# Side-chain swaps in a minibinder against a GntR family regulator

The target is a GntR family transcriptional regulator from the Terrabacteria group, possibly a single domain of it.

Target sequence: MQINFEDERPIFVQIADGIEDAILTGAFEESGQIPSITELSVSYKINPATALKGISILVDEGIIFKKRGVGMFVAPGAVSKLRDKRKELFFDHYIKKLIEEAKKLGITNEEILGMVERGYQE

Starting binder sequence: SEAERAARAFYYAEVIFKNGEADDLMAIARRADNGREIAQQVENIREGYEKGDAMKIRRAFRRLDELLEELIQ

This is the structural model for those sequences.
């Protein structure tokens, strides 16, 4: 997980997104234990309160759950849930911005489709 | 290995005191219902580091994480 200080999003959102990325890539397996709050704080040099807030978002969403006295774990089904969430947001976060820039540069629909096809091949 | 776990414990203790993380933990403690216990574990980490007691440090971090997790919902 990497924190990008050039990213304008709140740090606690970046932490939550980073953990989601680790789950989606398999770095944190479903039903597996994730790093503790102090481990996250030390490893990424972030305020423990900020780490708590990021983790709380994922617990509220059912992506992570706590086992009292043991730690925090990836919920069964988290990968599928995150994929669906990320797909629903994909247009607003990536496609809209891509189209806005393409229009500024005069890039046509046909040209964009060709670029996307090339991207899948690279 | 036990050697790797001990080394990590000393590293984590060093980081929280050198980088101001202990101050952040004490700020959480002042607001939390379980804050006295949080503060005690920060002190236990300091004492373990000063005495070179890796097991004390590891137990304090484990307890500290439990106390912080209680603050989540």
């Amino acid at each position: 997980m990497q924190i990008n200080f050039e990213d304008e999003r709140p740090i606690f959102v970046q932490i939550a997104d980073g953990i989601e990325d680790a789950i989606l890539t398999g770095a944190f397996e479903e039903s597996g234990q994730i790093p503790s709050i102090t481990e996250l704080s030390v490893s990424y040099k972030i305020n423990p309160a900020t780490a708590l807030k990021g983790i709380s978002i994922l617990v509220d969403e059912g992506i992570i759950f706590k086992k009292r006295g043991v730690g925090m774990f990836v919920a069964p089904g988290a990968v599928s849930k995150l994929r669906d969430k990320r797909k629903e947001l994909f247009f607003d976060h990536y496609i809209k911005k891509l189209i806005e820039e393409a229009k500024k540069l005069g890039i046509t629909n046909e040209e964009i489709l060709g670029m996307v096809e090339r991207g899948y091949q690279e | 290995s036990e050697a790797e776990r001990a080394a990590r414990a000393f590293y984590y203790a060093e980081v929280i005191f050198k980088n101001g993380e202990a101050d952040d933990l004490m700020a959480i403690a002042r607001r939390a219902d379980n804050g006295r216990e949080i503060a005690q574990q920060v002190e236990n980490i300091r004492e373990g580091y000063e005495k070179g007691d890796a097991m004390k440090i590891r137990r304090a971090f484990r307890r500290l994480d439990e106390l912080l997790e209680e603050l989540i919902q």

All structures and outcomes here are computed predictions, untested at the bench.

## E69V

Binder E69, in helix 4, rests against target G71 and M72 and forms a backbone hydrogen bond with target K66. With valine here, predicted affinity is about the same, so the starting design remains the parent, the best design so far and the basis for the next variant. V69 keeps the hydrogen bond and touches target K66 and M72, which suggests that the carboxylate is dispensable.

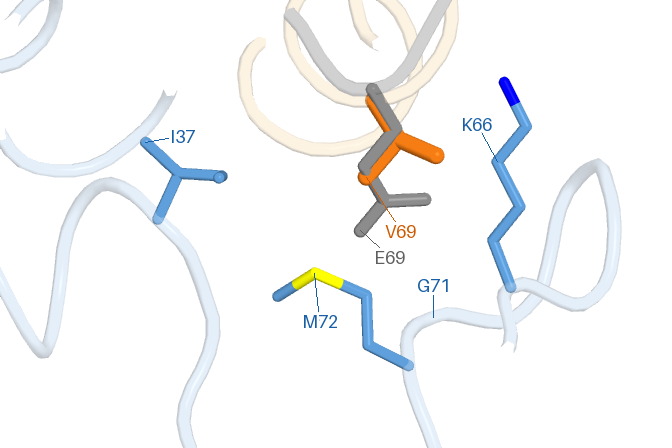
E69V near target I37, K66, G71 and M72, with the old side chain in gray, the new one in orange and target residues in blue. Here and below, any dashes link polar atoms that lie close in one sampled model; a bond that most other predictions lack is treated as absent in the text.

## E69Y

The same glutamate, beside target G71 and M72, becomes tyrosine. This variant is inferior to the parent by the score. It cannot be placed reliably on the target, so its contacts are unknown. A site that accepts glutamate and valine may lack room for an aromatic ring.

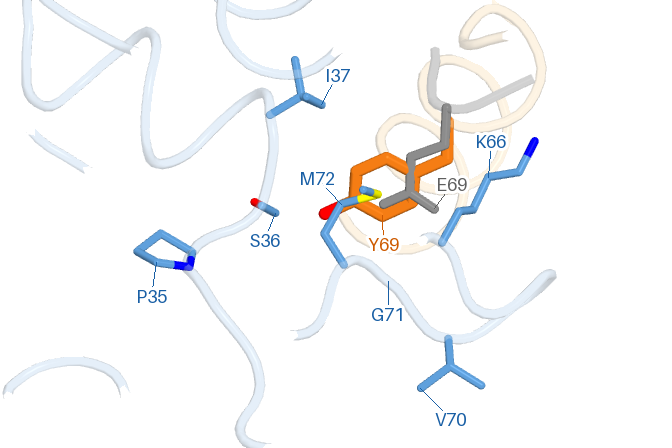
E69Y among target residues including I37, K66, G71 and M72.

## F61Y

This swap adds a hydroxyl to binder F61, a helix 4 residue lying against target T38. Predicted binding is weaker, and the modelled complex is too uncertain to give contacts. The hydroxyl may crowd its neighbours or be buried without a hydrogen-bond partner.

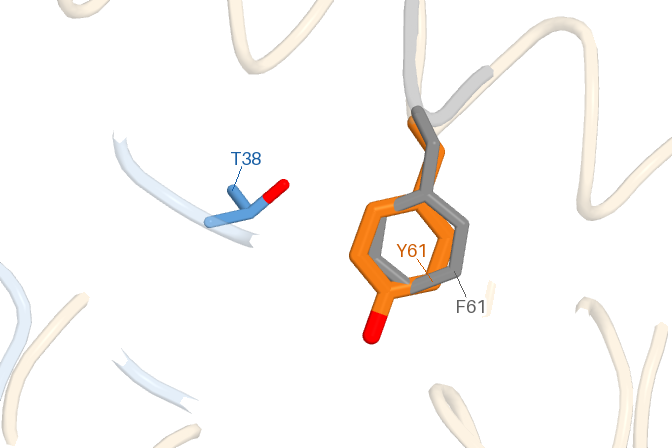
F61Y beside target T38.

## L68Q

Glutamine replaces binder L68, which reaches from helix 4 to target I37 and L52. The swap is predicted to be harmful. No dependable binding arrangement emerges, but a polar amide is plausibly a poor match for two hydrophobic side chains.

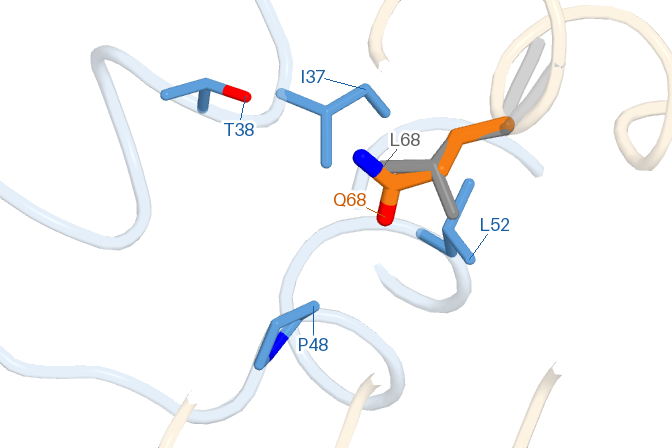
L68Q with target I37, T38, P48 and L52.

## L68I

The leucine facing target I37 and L52 now becomes its isomer, isoleucine. Predicted affinity is far lower, and the binder's placement is again unresolved. Hydrophobicity alone seems insufficient here, since glutamine costs less. Isoleucine branches next to the backbone, unlike either of the others, and may fit the helix and this surface poorly.

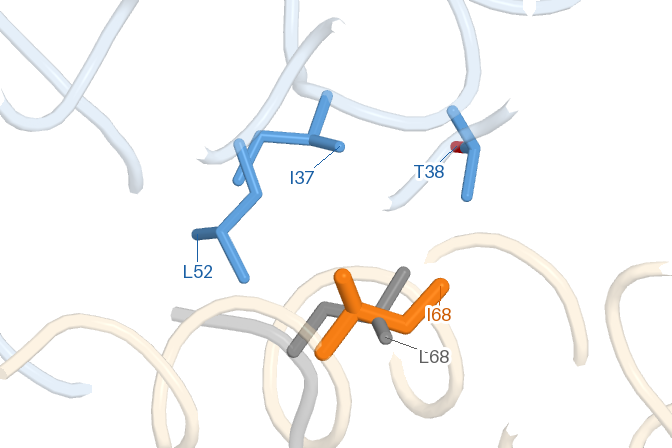
L68I with target I37, T38 and L52.

## A3E

Binder A3, early in helix 1, has no lasting contact with the target. Changing it to glutamate is predicted to be harmless but brings no gain, and the parent stays. E3 also stays clear of the target, which probably explains the tolerance, although binder I72 picks up packing against target K66.

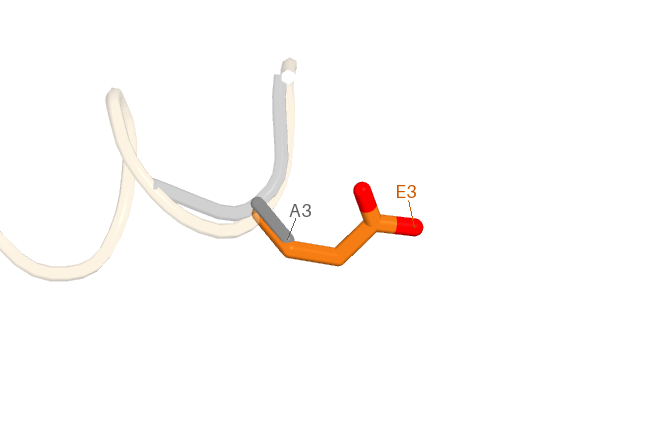
A3E, with no target residue near enough to draw.

## Q73R

Arginine replaces the binder's C-terminal Q73, a loop residue without a consistent target partner. Predicted binding is essentially unchanged, and the swap is not kept. R73 only grazes target V59, while binder E66 loses touch with target G69. Neither difference appears to matter much.

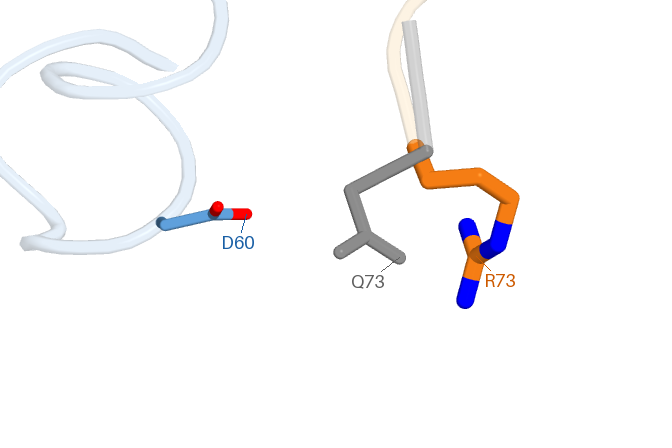
Q73R near target D60.

## I72V

Binder I72, in the terminal loop, nestles against target L52, I55, S56 and V59 and has a backbone hydrogen bond with target K66. Shortening it to valine leaves predicted affinity about level, so the parent stands. V72 gives up target L52 and the hydrogen bond but touches I55, S56, V59 and K66, apparently covering enough of the patch.

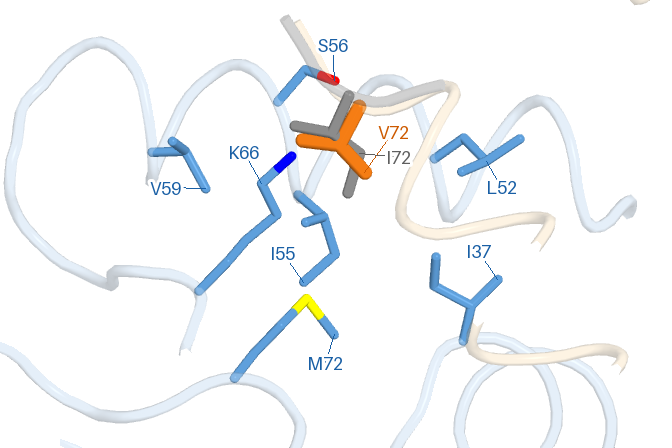
I72V among target residues including L52, I55, S56, V59 and K66.

## I72L

Leucine takes the place of the same isoleucine, on the target patch running from L52 to V59. The variant is neither superior nor inferior by the score and is set aside. L72 retains target L52, I55, S56 and the backbone bond with K66, but loses V59. This position seems to accept several aliphatic shapes.

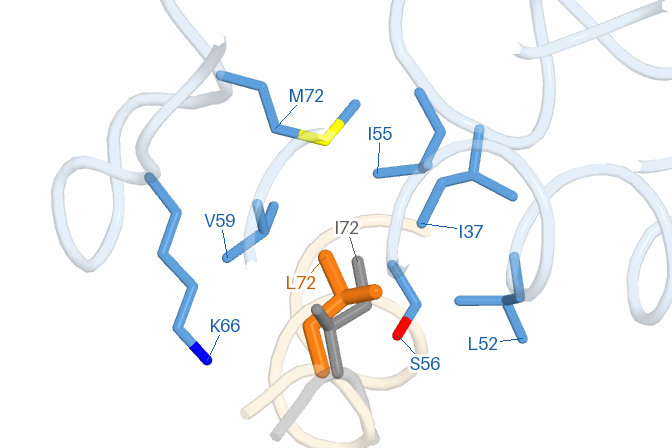
I72L among target residues including L52, I55, S56, V59 and K66.

## D65E

Binder D65, in helix 4, sits against target S36 and T38, hydrogen-bonding to both and to the backbone of target I37 and T38. Glutamate keeps the charge and adds a methylene. Predicted binding is far weaker, with no trustworthy geometry for the complex. Aspartate probably caps the start of the target helix, and a longer side chain would push the carboxylate out of register.

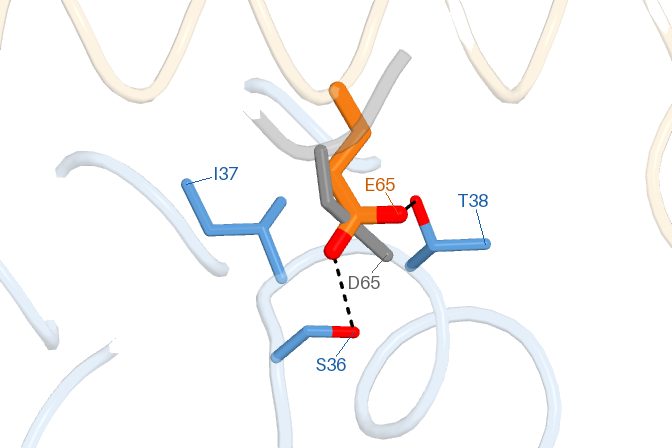
D65E beside target S36, I37 and T38.

## E66I

Binder E66, in helix 4, leans on target loop residue G69. An isoleucine here is predicted to be harmless, without displacing the parent. I66 touches the same glycine, so this contact seems to need no particular charge.

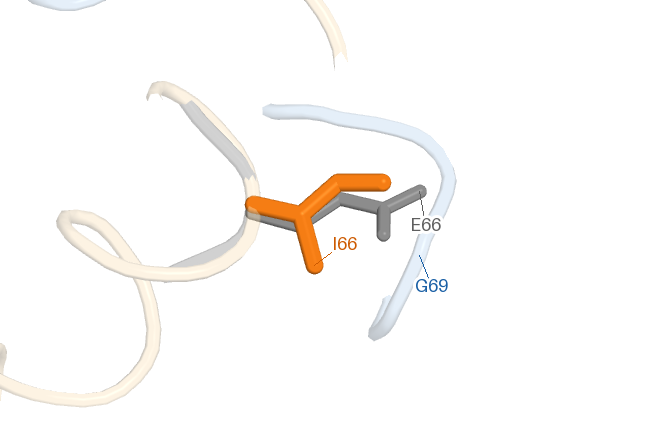
E66I beside target G69.

## Q40K

Lysine replaces binder Q40, which lies in helix 3 and makes no stable target contact. Predicted affinity hardly moves, and the parent is retained. K40 finds no partner either, so the added charge is probably too remote to matter.

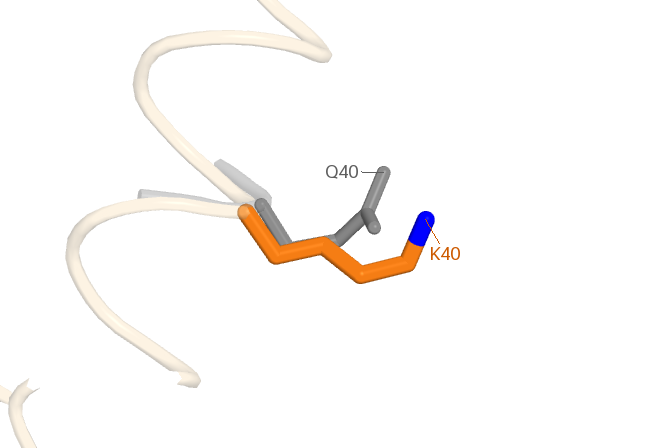
Q40K, with no target residue within drawing range.

## Y12A

Binder Y12, in helix 1, lies against target E39 and V42 and is cut back to alanine. The variant is superior by the score and becomes the parent.

A12 touches only target V42. Elsewhere, binder Y11 now meets target V42 and binder L71 meets target L52, while binder E66 leaves target G69 and binder L68 leaves target L52. The rigid ring may have been an awkward fit whose removal lets the binder settle differently.

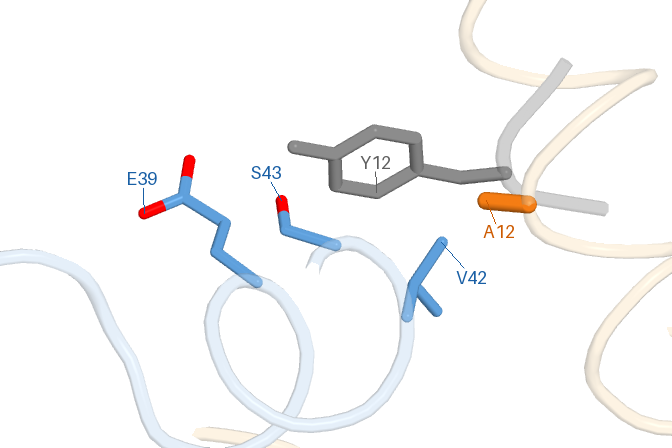
Y12A with target E39, V42 and S43.

## E14G

On the Y12A parent, glycine replaces binder E14, a helix 1 residue with no persistent target contact. Predicted affinity is higher, and the swap is carried forward. G14 does not engage the target either, so the contacts leave this result unexplained, and glycine usually makes a helix less stable.

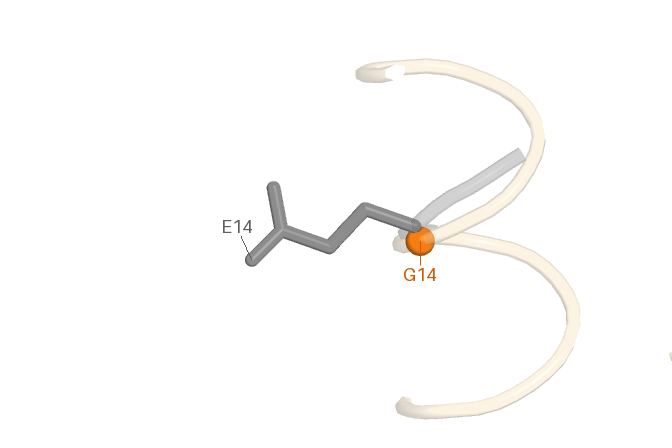
E14G, with no target residue close enough to show.

## E21L

In the parent carrying Y12A and E14G, binder E21 in helix 2 hydrogen-bonds to target S41 and touches target S41 and P48. Swapping it for leucine is predicted to be helpful, and this variant becomes the parent.

L21 lies against target K45, as binder N19 now does too. Along with the old E21 contacts, the hydrogen bond from binder D24 to target N47 disappears, as does the contact between binder L71 and target L52. Packing along the hydrocarbon part of the lysine may be worth more than polar bonds that compete with water.

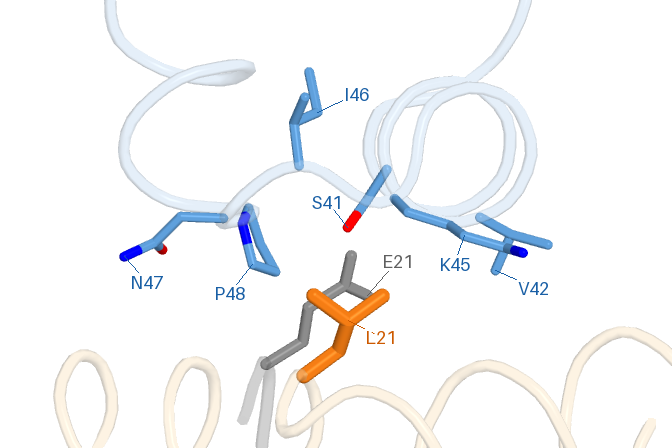
E21L among target residues including S41, K45, N47 and P48.

## L25G

Binder L25, in helix 2, covers target P48, and glycine removes its side chain. Predicted binding is weaker than the parent's, so leucine stays. G25 has no steady hold on the target. Binder D24 also loses target P48 and binder N19 loses target K45, although binder L71 regains target L52. Less hydrophobic cover and a more flexible helix could both loosen this edge of the interface.

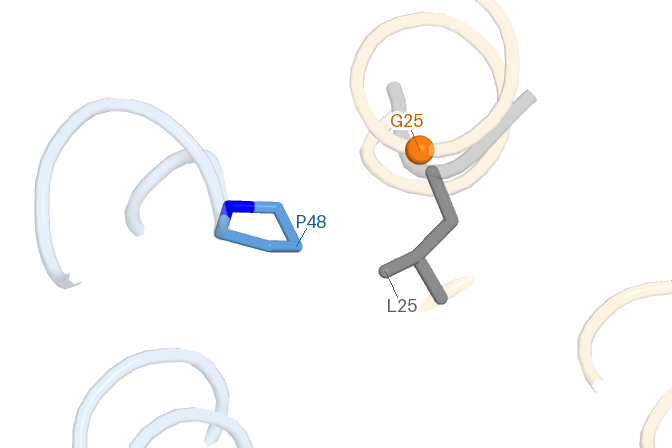
L25G beside target P48.

## A12R

Binder A12, which touches target V42 from helix 1, becomes arginine. Predicted affinity is about the same, and the parent keeps alanine. R12 holds on to target V42 and hydrogen-bonds to target T38, while binder R8 gains a salt bridge with target E39. The cost of desolvating and ordering these groups may offset the new bonds. Since a long, flexible residue is tolerated, tyrosine's drawback is more likely shape than size alone.

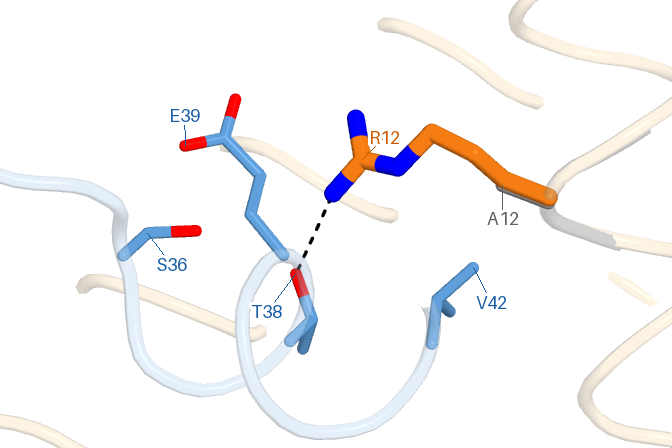
A12R with target S36, T38, E39 and V42.

## The best design: Y12A, E14G and E21L

The top-ranked design carries Y12A, E14G and E21L. It is far superior to the starting design by the score, and its interface is predicted with confidence.

Final binder sequence: SEAERAARAFYAAGVIFKNGLADDLMAIARRADNGREIAQQVENIREGYEKGDAMKIRRAFRRLDELLEELIQ

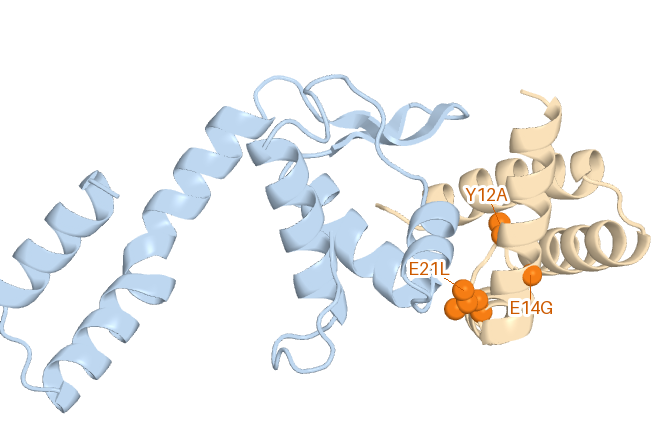
The whole final complex, with the target in pale blue, the binder in pale orange and side chains that differ from the start as orange spheres.

## What this target wants from a binder

The predictions favor a closely fitted helix 4. Binder position 65 calls for aspartate to hydrogen-bond with target S36, I37 and T38, position 68 for leucine against target I37, and position 61 for phenylalanine against target T38. Even the conservative swaps D65E and L68I are predicted to be very harmful, and L68Q and F61Y harmful.

Along helices 1 and 2, the predictions favor mostly nonpolar packing: binder Y11, A12 and V15 around target V42, binder L21 against target K45, and binder L25 and I28 over target P48. Tyrosine at binder position 12 and glycine at 25 are best avoided, and leucine outranks glutamate at 21. Glycine at 14 is favored for reasons the contacts do not reveal.

Other binder positions allow more freedom in the predictions. Position 72 accepts isoleucine, valine or leucine, 66 accepts glutamate or isoleucine, and 69 accepts glutamate or valine but disfavors tyrosine. Added charges at 3, 40 and 73, like the extra polar bonds that come with R12, leave predicted affinity about where it was.